A tryptophan in a loop near the end of the chain marks this site on a cupin domain-containing protein from Actinomycetota. The site combines hydrophobic strand residues with loops rich in arginine and histidine.

Target: MEHWDLQTVELDDRRPRILHSARGEARSILIGLAAGEAMQDHQVHERAYVVVIAGEVDLAGTTGGPGLAAVFEPNERHAVKAVTDARLLLVLAPWPGDGHPGTRDA

Starting minibinder, 94 residues: MSLKEYLAKQVIKELFKLLDAKKVFSYDVYQDGDFYRVFVKMKVKSIYEDYEELEYKIEEVMNNLGLSDLSVYFVFISNKGTYKIYISVEFKIK

The two are predicted to dock like this:
Amino acid sequence: MEHWDLQTVELDDRRPRILHSARGEARSILIGLAAGEAMQDHQVHERAYVVVIAGEVDLAGTTGGPGLAAVFEPNERHAVKAVTDARLLLVLAPWPGDGHPGTRDA
Amino acid sequence: MSLKEYLAKQVIKELFKLLDAKKVFSYDVYQDGDFYRVFVKMKVKSIYEDYEELEYKIEEVMNNLGLSDLSVYFVFISNKGTYKIYISVEFKIK
């Protein structure tokens, strides 16, 4: 069993940290945002689950703190904006999604 | 320097050739056991046209270099009209 305390696990320089990734299953990532930063609505080819771990965010128009969660459809464009310094868990499933280079024929 | 270290340096050089060096404002490269990990921060003008194709190209090129356990992830960040990409890449040499 792999495990982390998402509130305390190291996030050097707010880099995205891939926690676990398994092809045909899911990818989990811990992301740090500085206050005022927004994770811009880009095309994520997977269904995305977002969970606020620490701090306060505006999650697609809903403001909340730890425990706020949302699901985005594949390729859905939504923004996550940090109100304070924040930590977010992102889970992409199934990994990789359709259209991702890992699912295309070479 | 071992053969694996030499090959990893060449792979990292190829990765940075795909990036526009003028746009990179921070990076870190380190080894963690058999993993090589690269983290890059770039300033960009737009999320849509500049970097959807870049993510695809990085994965395509790096998949052709004989790596194992390759993971690539982009995070697109905006703040007050500026745009950034945070890039995480990790891999092993076969």

Every structure here is a model, and every binding effect is predicted from modelled interfaces rather than measured. At the start, binder strand 3 pairs with the backbone of target A38 and Q40, while helix 2 meets target H100 and P101. Each step mutates the incumbent, the best design so far, and only improvements carry forward.

Step 1. Is complex formation favoured or disfavoured by Y48->D/I77->D/N79->Q?

Result: Predicted to be disfavoured, with no reliable pose. Binder Y48 originally grazes target R77, N79 meets target E37, and I77 rests against target E37, A38 and M39. Aspartate at 77 may lose packing and repel that glutamate, but no mutation is isolated.

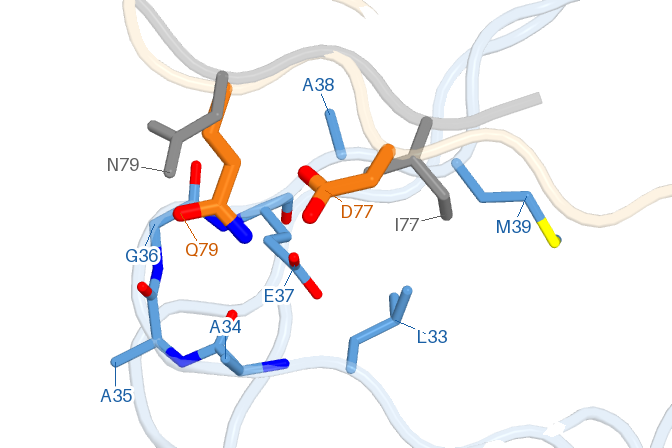
I77->D/N79->Q laid onto the earlier pose near target E37, A38 and M39, with old side chains gray, new ones orange and target residues blue. In every panel, a dashed line is a polar contact in that particular model; the description keeps to bonds found in a majority of the models.

Step 2. Does the Y51->D variant bind more tightly or more loosely than the incumbent?

Result: Far more tightly, by prediction, and it becomes the incumbent. On helix 2, a tyrosine without a steady partner gives way to a salt bridge with target R77, the likely source of the gain. The pose also shifts, adding contacts with target D13, S21 and R23.

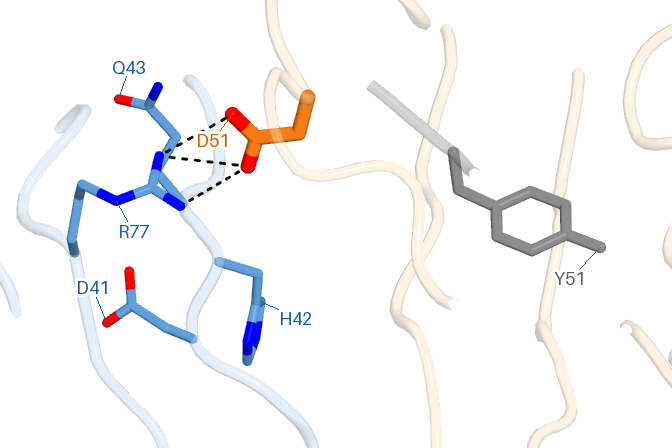
Y51->D near target H42, Q43 and R77, with the old binder laid onto the new pose.

Step 3. Rate E59->Y/D69->R/S78->L: helps, hurts, or neutral?

Result: It hurts predicted binding badly, leaving no dependable pose. The mutations remove side chains that form a salt bridge with target R104 (binder E59) and a hydrogen bond with target Q40 (binder S78). Binder D69 only brushes target G102. This step cannot apportion the blame.

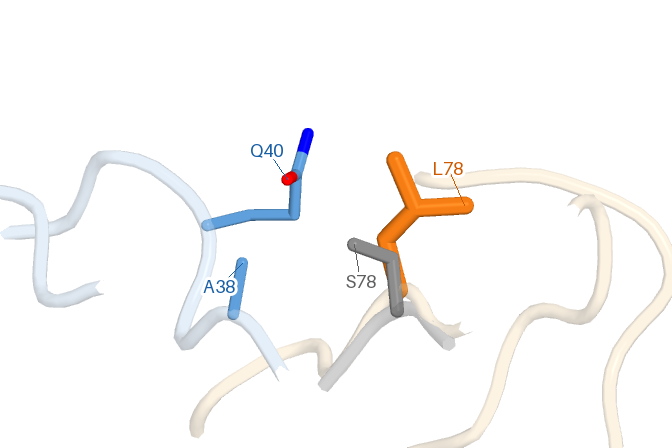
S78->L beside target A38 and Q40.

Step 4. Is F35->E affinity-enhancing, affinity-reducing or affinity-neutral?

Result: Affinity-reducing in the model. The strand 2 ring lies against target R23, and glutamate substitutes a salt bridge. The charge pair may not repay the lost packing, and hydrogen bonds to target S21 and R27 disappear too.

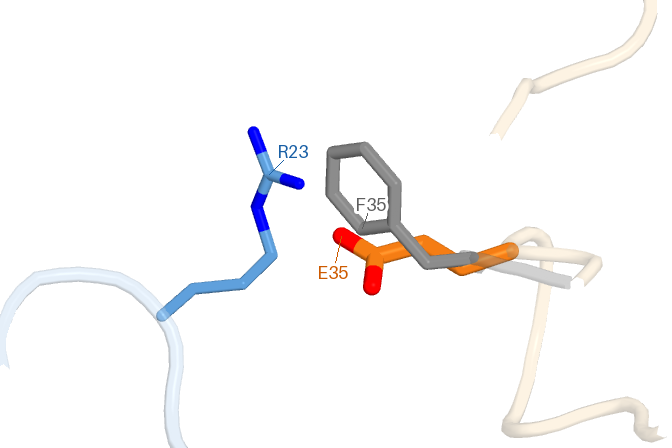
F35->E beside target R23.

Step 5. Does F39->V favour or disfavour the complex?

Result: The complex is strongly disfavoured in the prediction. This strand 2 phenylalanine covers target R15 and P16, whereas valine scarcely reaches R15. Uncovering that patch probably costs this incumbent, which also loses hydrogen bonds to target D13 and S21.

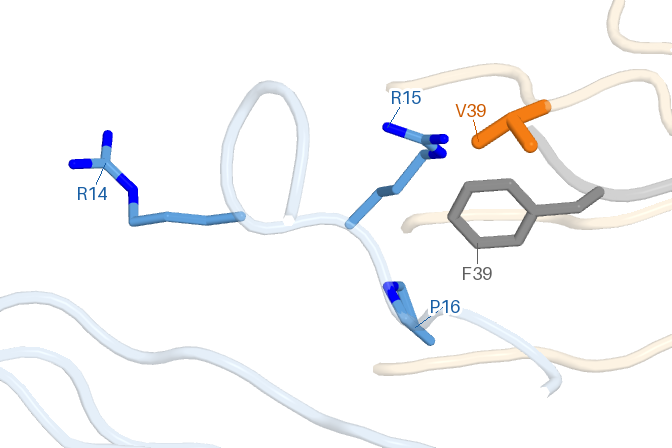
F39->V near target R14, R15 and P16.

Step 6. Does K41->W tighten or loosen binding?

Result: It tightens predicted binding and carries forward. Tryptophan keeps lysine's hydrogen bond to the backbone of target D13 and adds packing against target R15 and P16. A broad ring plausibly suits proline and arginine surfaces. It takes over the P16 contact from binder F39.

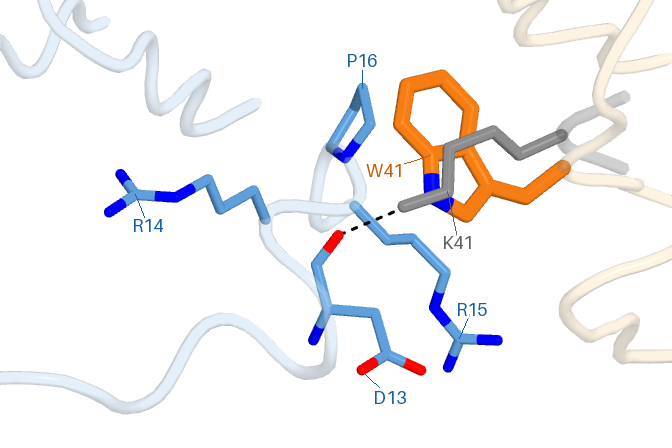
K41->W along target D13, R14, R15 and P16.

Step 7. Does L70->E help, hurt or do neither?

Result: It hurts modelled binding. Leucine on strand 3 touches target P101 while its backbone pairs with target G102. With glutamate, the pose shifts, that backbone bonds to target R23 instead, and binder E59 loses its salt bridge to target R104. Leucine may help hold the strand in place.

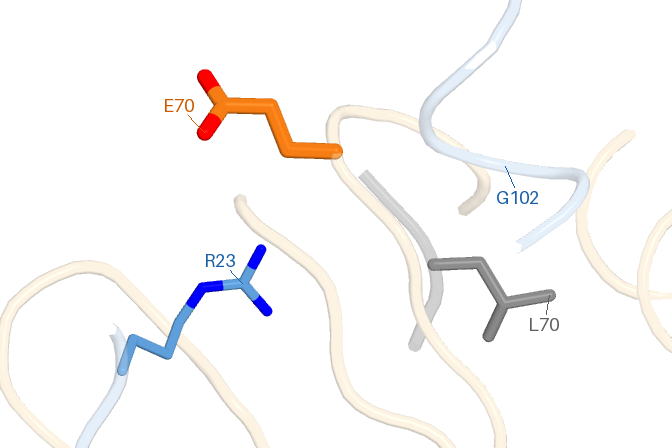
L70->E with target R23 and G102, the old binder laid onto the new pose.

Step 8. How would you categorise the effect of Y86->F on affinity?

Result: Predicted to be affinity-enhancing, and it joins the incumbent. Tyrosine on strand 4 contacts only target P16, while phenylalanine also reaches target R15 and I18. Dropping the hydroxyl may let the ring settle better in this background.

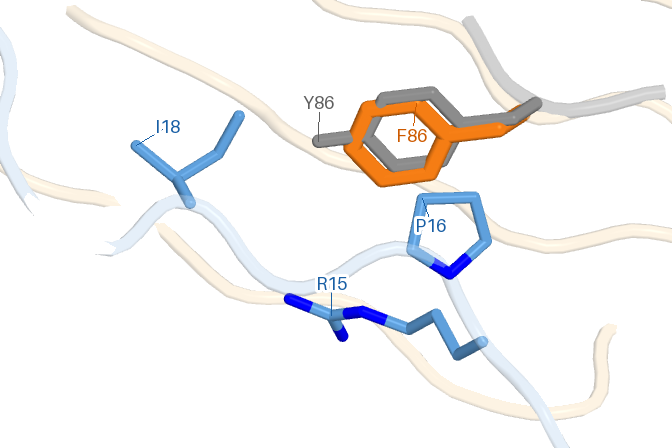
Y86->F against target R15, P16 and I18.

Step 9. Is complex formation favoured or disfavoured by F25->K?

Result: Neither; predicted formation is about the same. A glancing contact between strand 1 and target D13 becomes a salt bridge, whose benefit may be offset by stripping water from both charges.

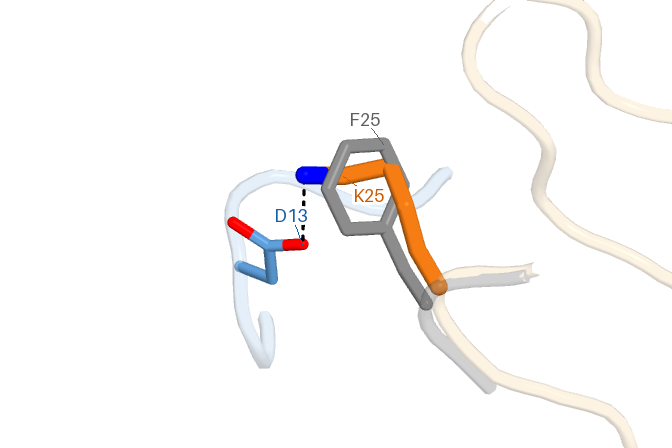
F25->K beside target D13.

Step 10. Does the S78->T variant bind more tightly or more loosely?

Result: Neither; it is expected to bind about as well. Threonine loses serine's contacts with target Q40 but keeps the backbone pairing with target A38, suggesting that the pairing matters more.

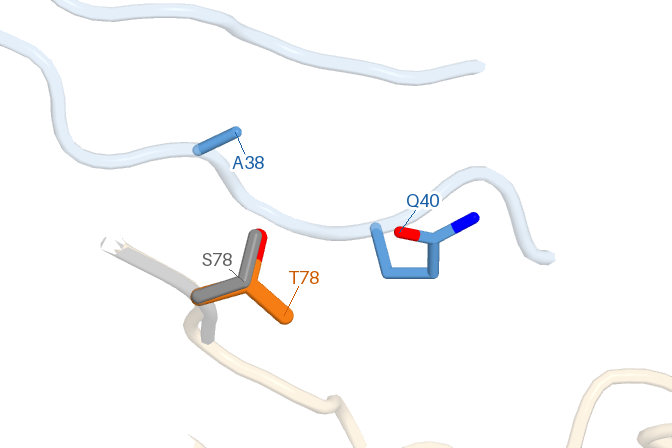
S78->T near target A38 and Q40.

Step 11. Rate E90->D: helps, hurts, or neutral?

Result: Neutral for computed binding. Both acids on strand 4 form salt bridges with target R23 and R27 and a hydrogen bond with target W95. The shorter one gives up packing against W95, apparently at little cost.

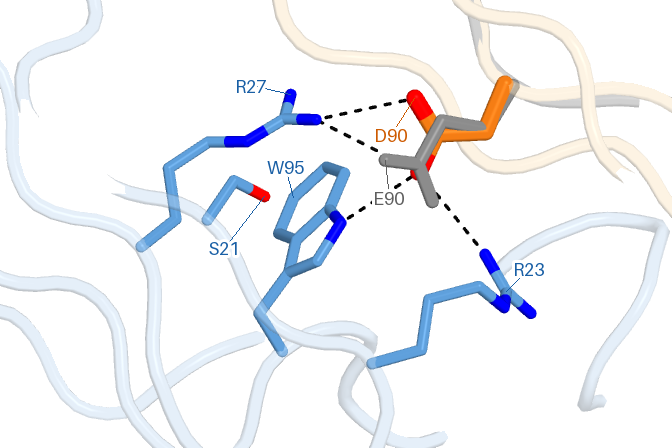
E90->D among target S21, R23, R27 and W95.

Step 12. Does E59->Y enhance affinity, reduce it or leave it alone?

Result: It greatly reduces predicted affinity. Tyrosine still rests on target P101 but cannot replace the salt bridge to target R104, so the negative charge appears important. Binder W41 also loses contacts with target D13 and P16. This mutation could account for much of the loss in step 3.

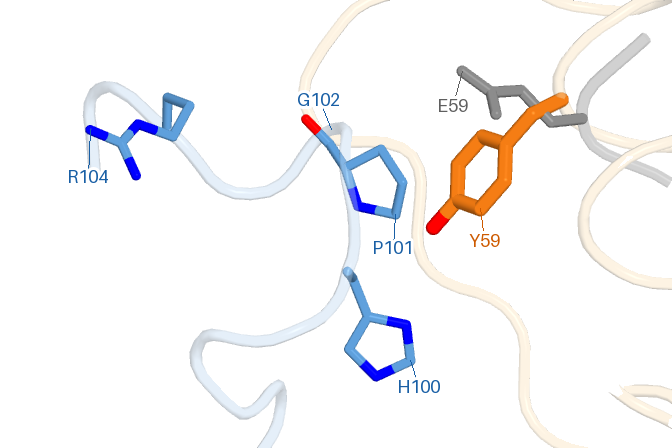
E59->Y near target H100, P101, G102 and R104.

Step 13. Is the complex favoured or disfavoured by E55->L?

Result: Disfavoured, as modelled. Glutamate on helix 2 hydrogen-bonds to target H45 and lies against both H45 and target P101. Leucine cannot accept that bond and only skims H45, which likely explains the drop.

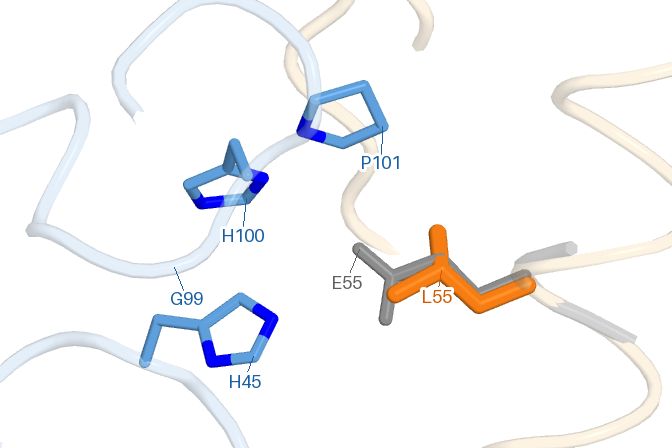
E55->L near target H45, H100 and P101.

Step 14. Is binding tighter or looser with S78->I?

Result: Neither, by prediction. Isoleucine preserves the backbone pairing with target A38 and the packing against target Q40. As with threonine, serine's hydrogen bond to Q40 seems dispensable.

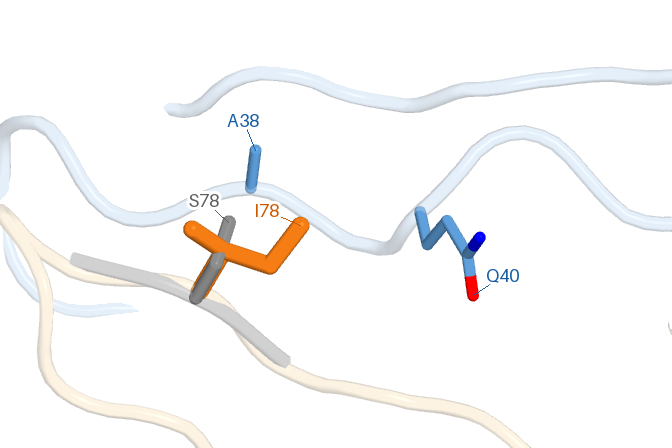
S78->I beside target A38 and Q40.

Step 15. Is Y56->R helpful, harmful or neutral?

Result: Neutral for predicted binding. In this pose, neither side chain has a lasting target contact, so the new charge presumably has little to act on.

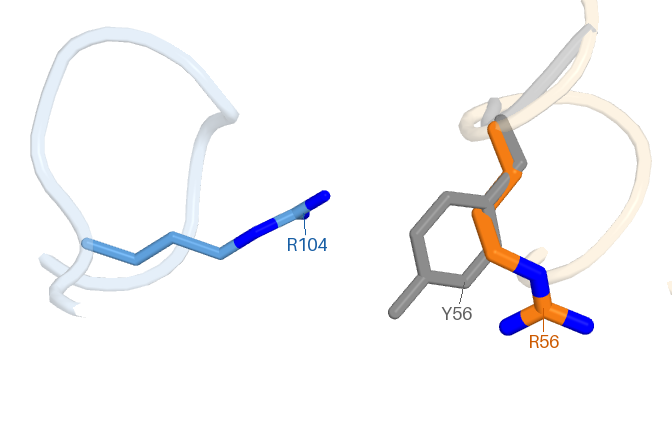
Y56->R with target R104.

Step 16. Is F25->H/V72->H/F86->V affinity-enhancing, affinity-reducing or affinity-neutral?

Result: Sharply affinity-reducing in the model. The pose shifts, binder H25 finds no steady partner, and position 72 trades a backbone hydrogen bond to target H100 for packing against target L92 and W95. Valine at 86 retains target P16 but loses R15 and I18. Either of the last two mutations could be responsible, but neither is tested alone.

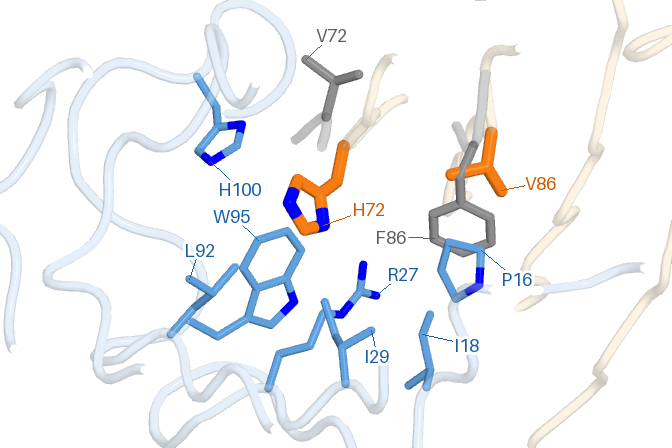
V72->H/F86->V among target P16, I18, L92, W95 and H100.

Step 17. Does F39->D/I47->W/D69->L favour or disfavour complex formation?

Result: Formation is predicted to be favoured, and all three carry forward. Tryptophan at 47 extends the binder loop's packing from target Q40 to D41, and leucine at 69 gains target P101. Aspartate at 39 hardly touches target R15 and I18. Losing this ring may be more tolerable than in step 5 because binder W41 and F86 now cover target R15 and P16. No single mutation can be credited.

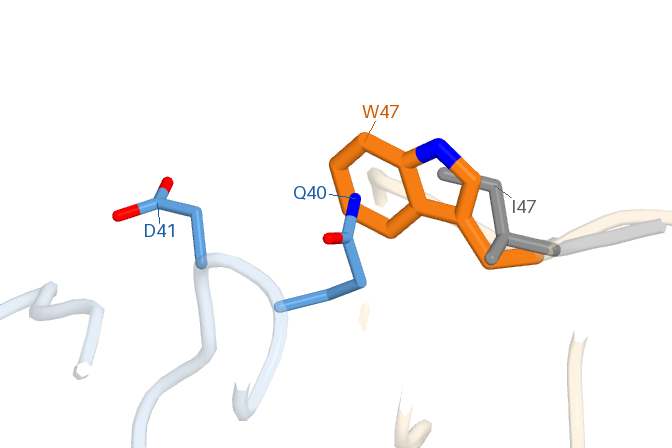
I47->W against target Q40 and D41.

Step 18. Does the L69->F/F76->Y/K84->L variant bind more tightly or more loosely?

Result: More loosely, the prediction says. Position 69 keeps target P101 and position 76 keeps target Q40, but leucine at 84 abandons the salt bridge to target E37. That loss is a plausible cause, though the mutations are not separated.

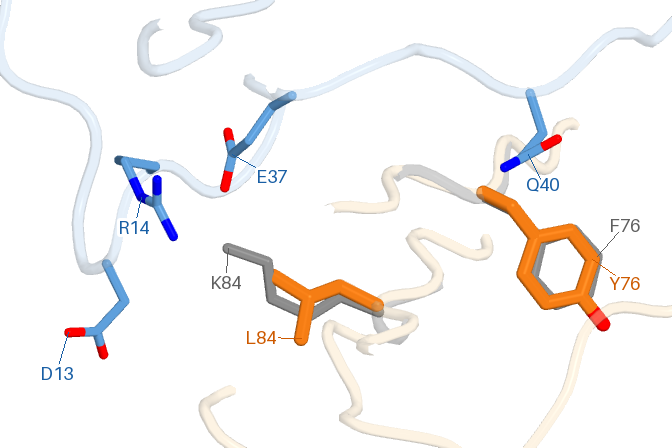
F76->Y/K84->L with target D13, R14, E37 and Q40.

Step 19. Rate F86->Y: helps, hurts, or neutral?

Result: Neutral for modelled binding, so phenylalanine stays. Tyrosine now reaches target R15, P16 and I18 as well. The advantage in step 8 therefore seems to depend on how the ring sits in its surroundings, with the hydroxyl itself tolerated.

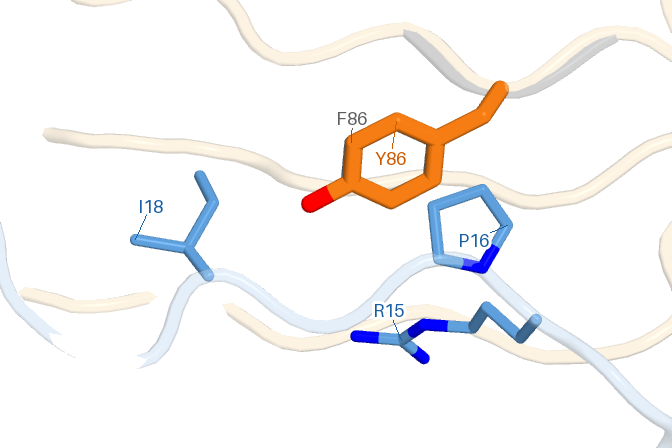
F86->Y against target R15, P16 and I18.

The best design is the variant from step 17, carrying F39->D/K41->W/I47->W/Y51->D/D69->L/Y86->F relative to the start. It is predicted to bind far better than the starting minibinder, with a confidently modelled interface.

Final design: MSLKEYLAKQVIKELFKLLDAKKVFSYDVYQDGDFYRVDVWMKVKSWYEDDEELEYKIEEVMNNLGLSLLSVYFVFISNKGTYKIFISVEFKIK

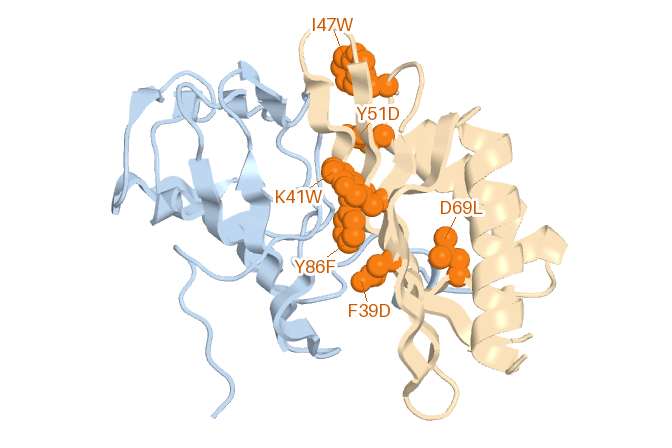
The whole final complex, with the target pale blue, the binder pale orange and side chains that differ from the start as orange spheres.

The predictions favour a binder whose strand 3 pairs with the backbone of target A38, Q40 and G102, while binder Y73, V75 and I77 cover hydrophobic strand residues. They favour acids on helix 2: D51 for target R77, E55 for target H45 and E59 for target R104. Aromatic rings suit binder positions 41 and 86, over target R15 and P16, and position 35, against target R23. Tryptophan at 47, leucine at 69 and lysine at 84 have support only from combined mutations.

There is latitude at binder positions 25 and 56, position 78 accepts serine, threonine or isoleucine, and either acid serves at 90. The models argue against swapping the acids at 55 and 59 for hydrophobic side chains, placing glutamate at 35 or 70, or shrinking a ring over target R15 and P16 unless other rings cover that patch.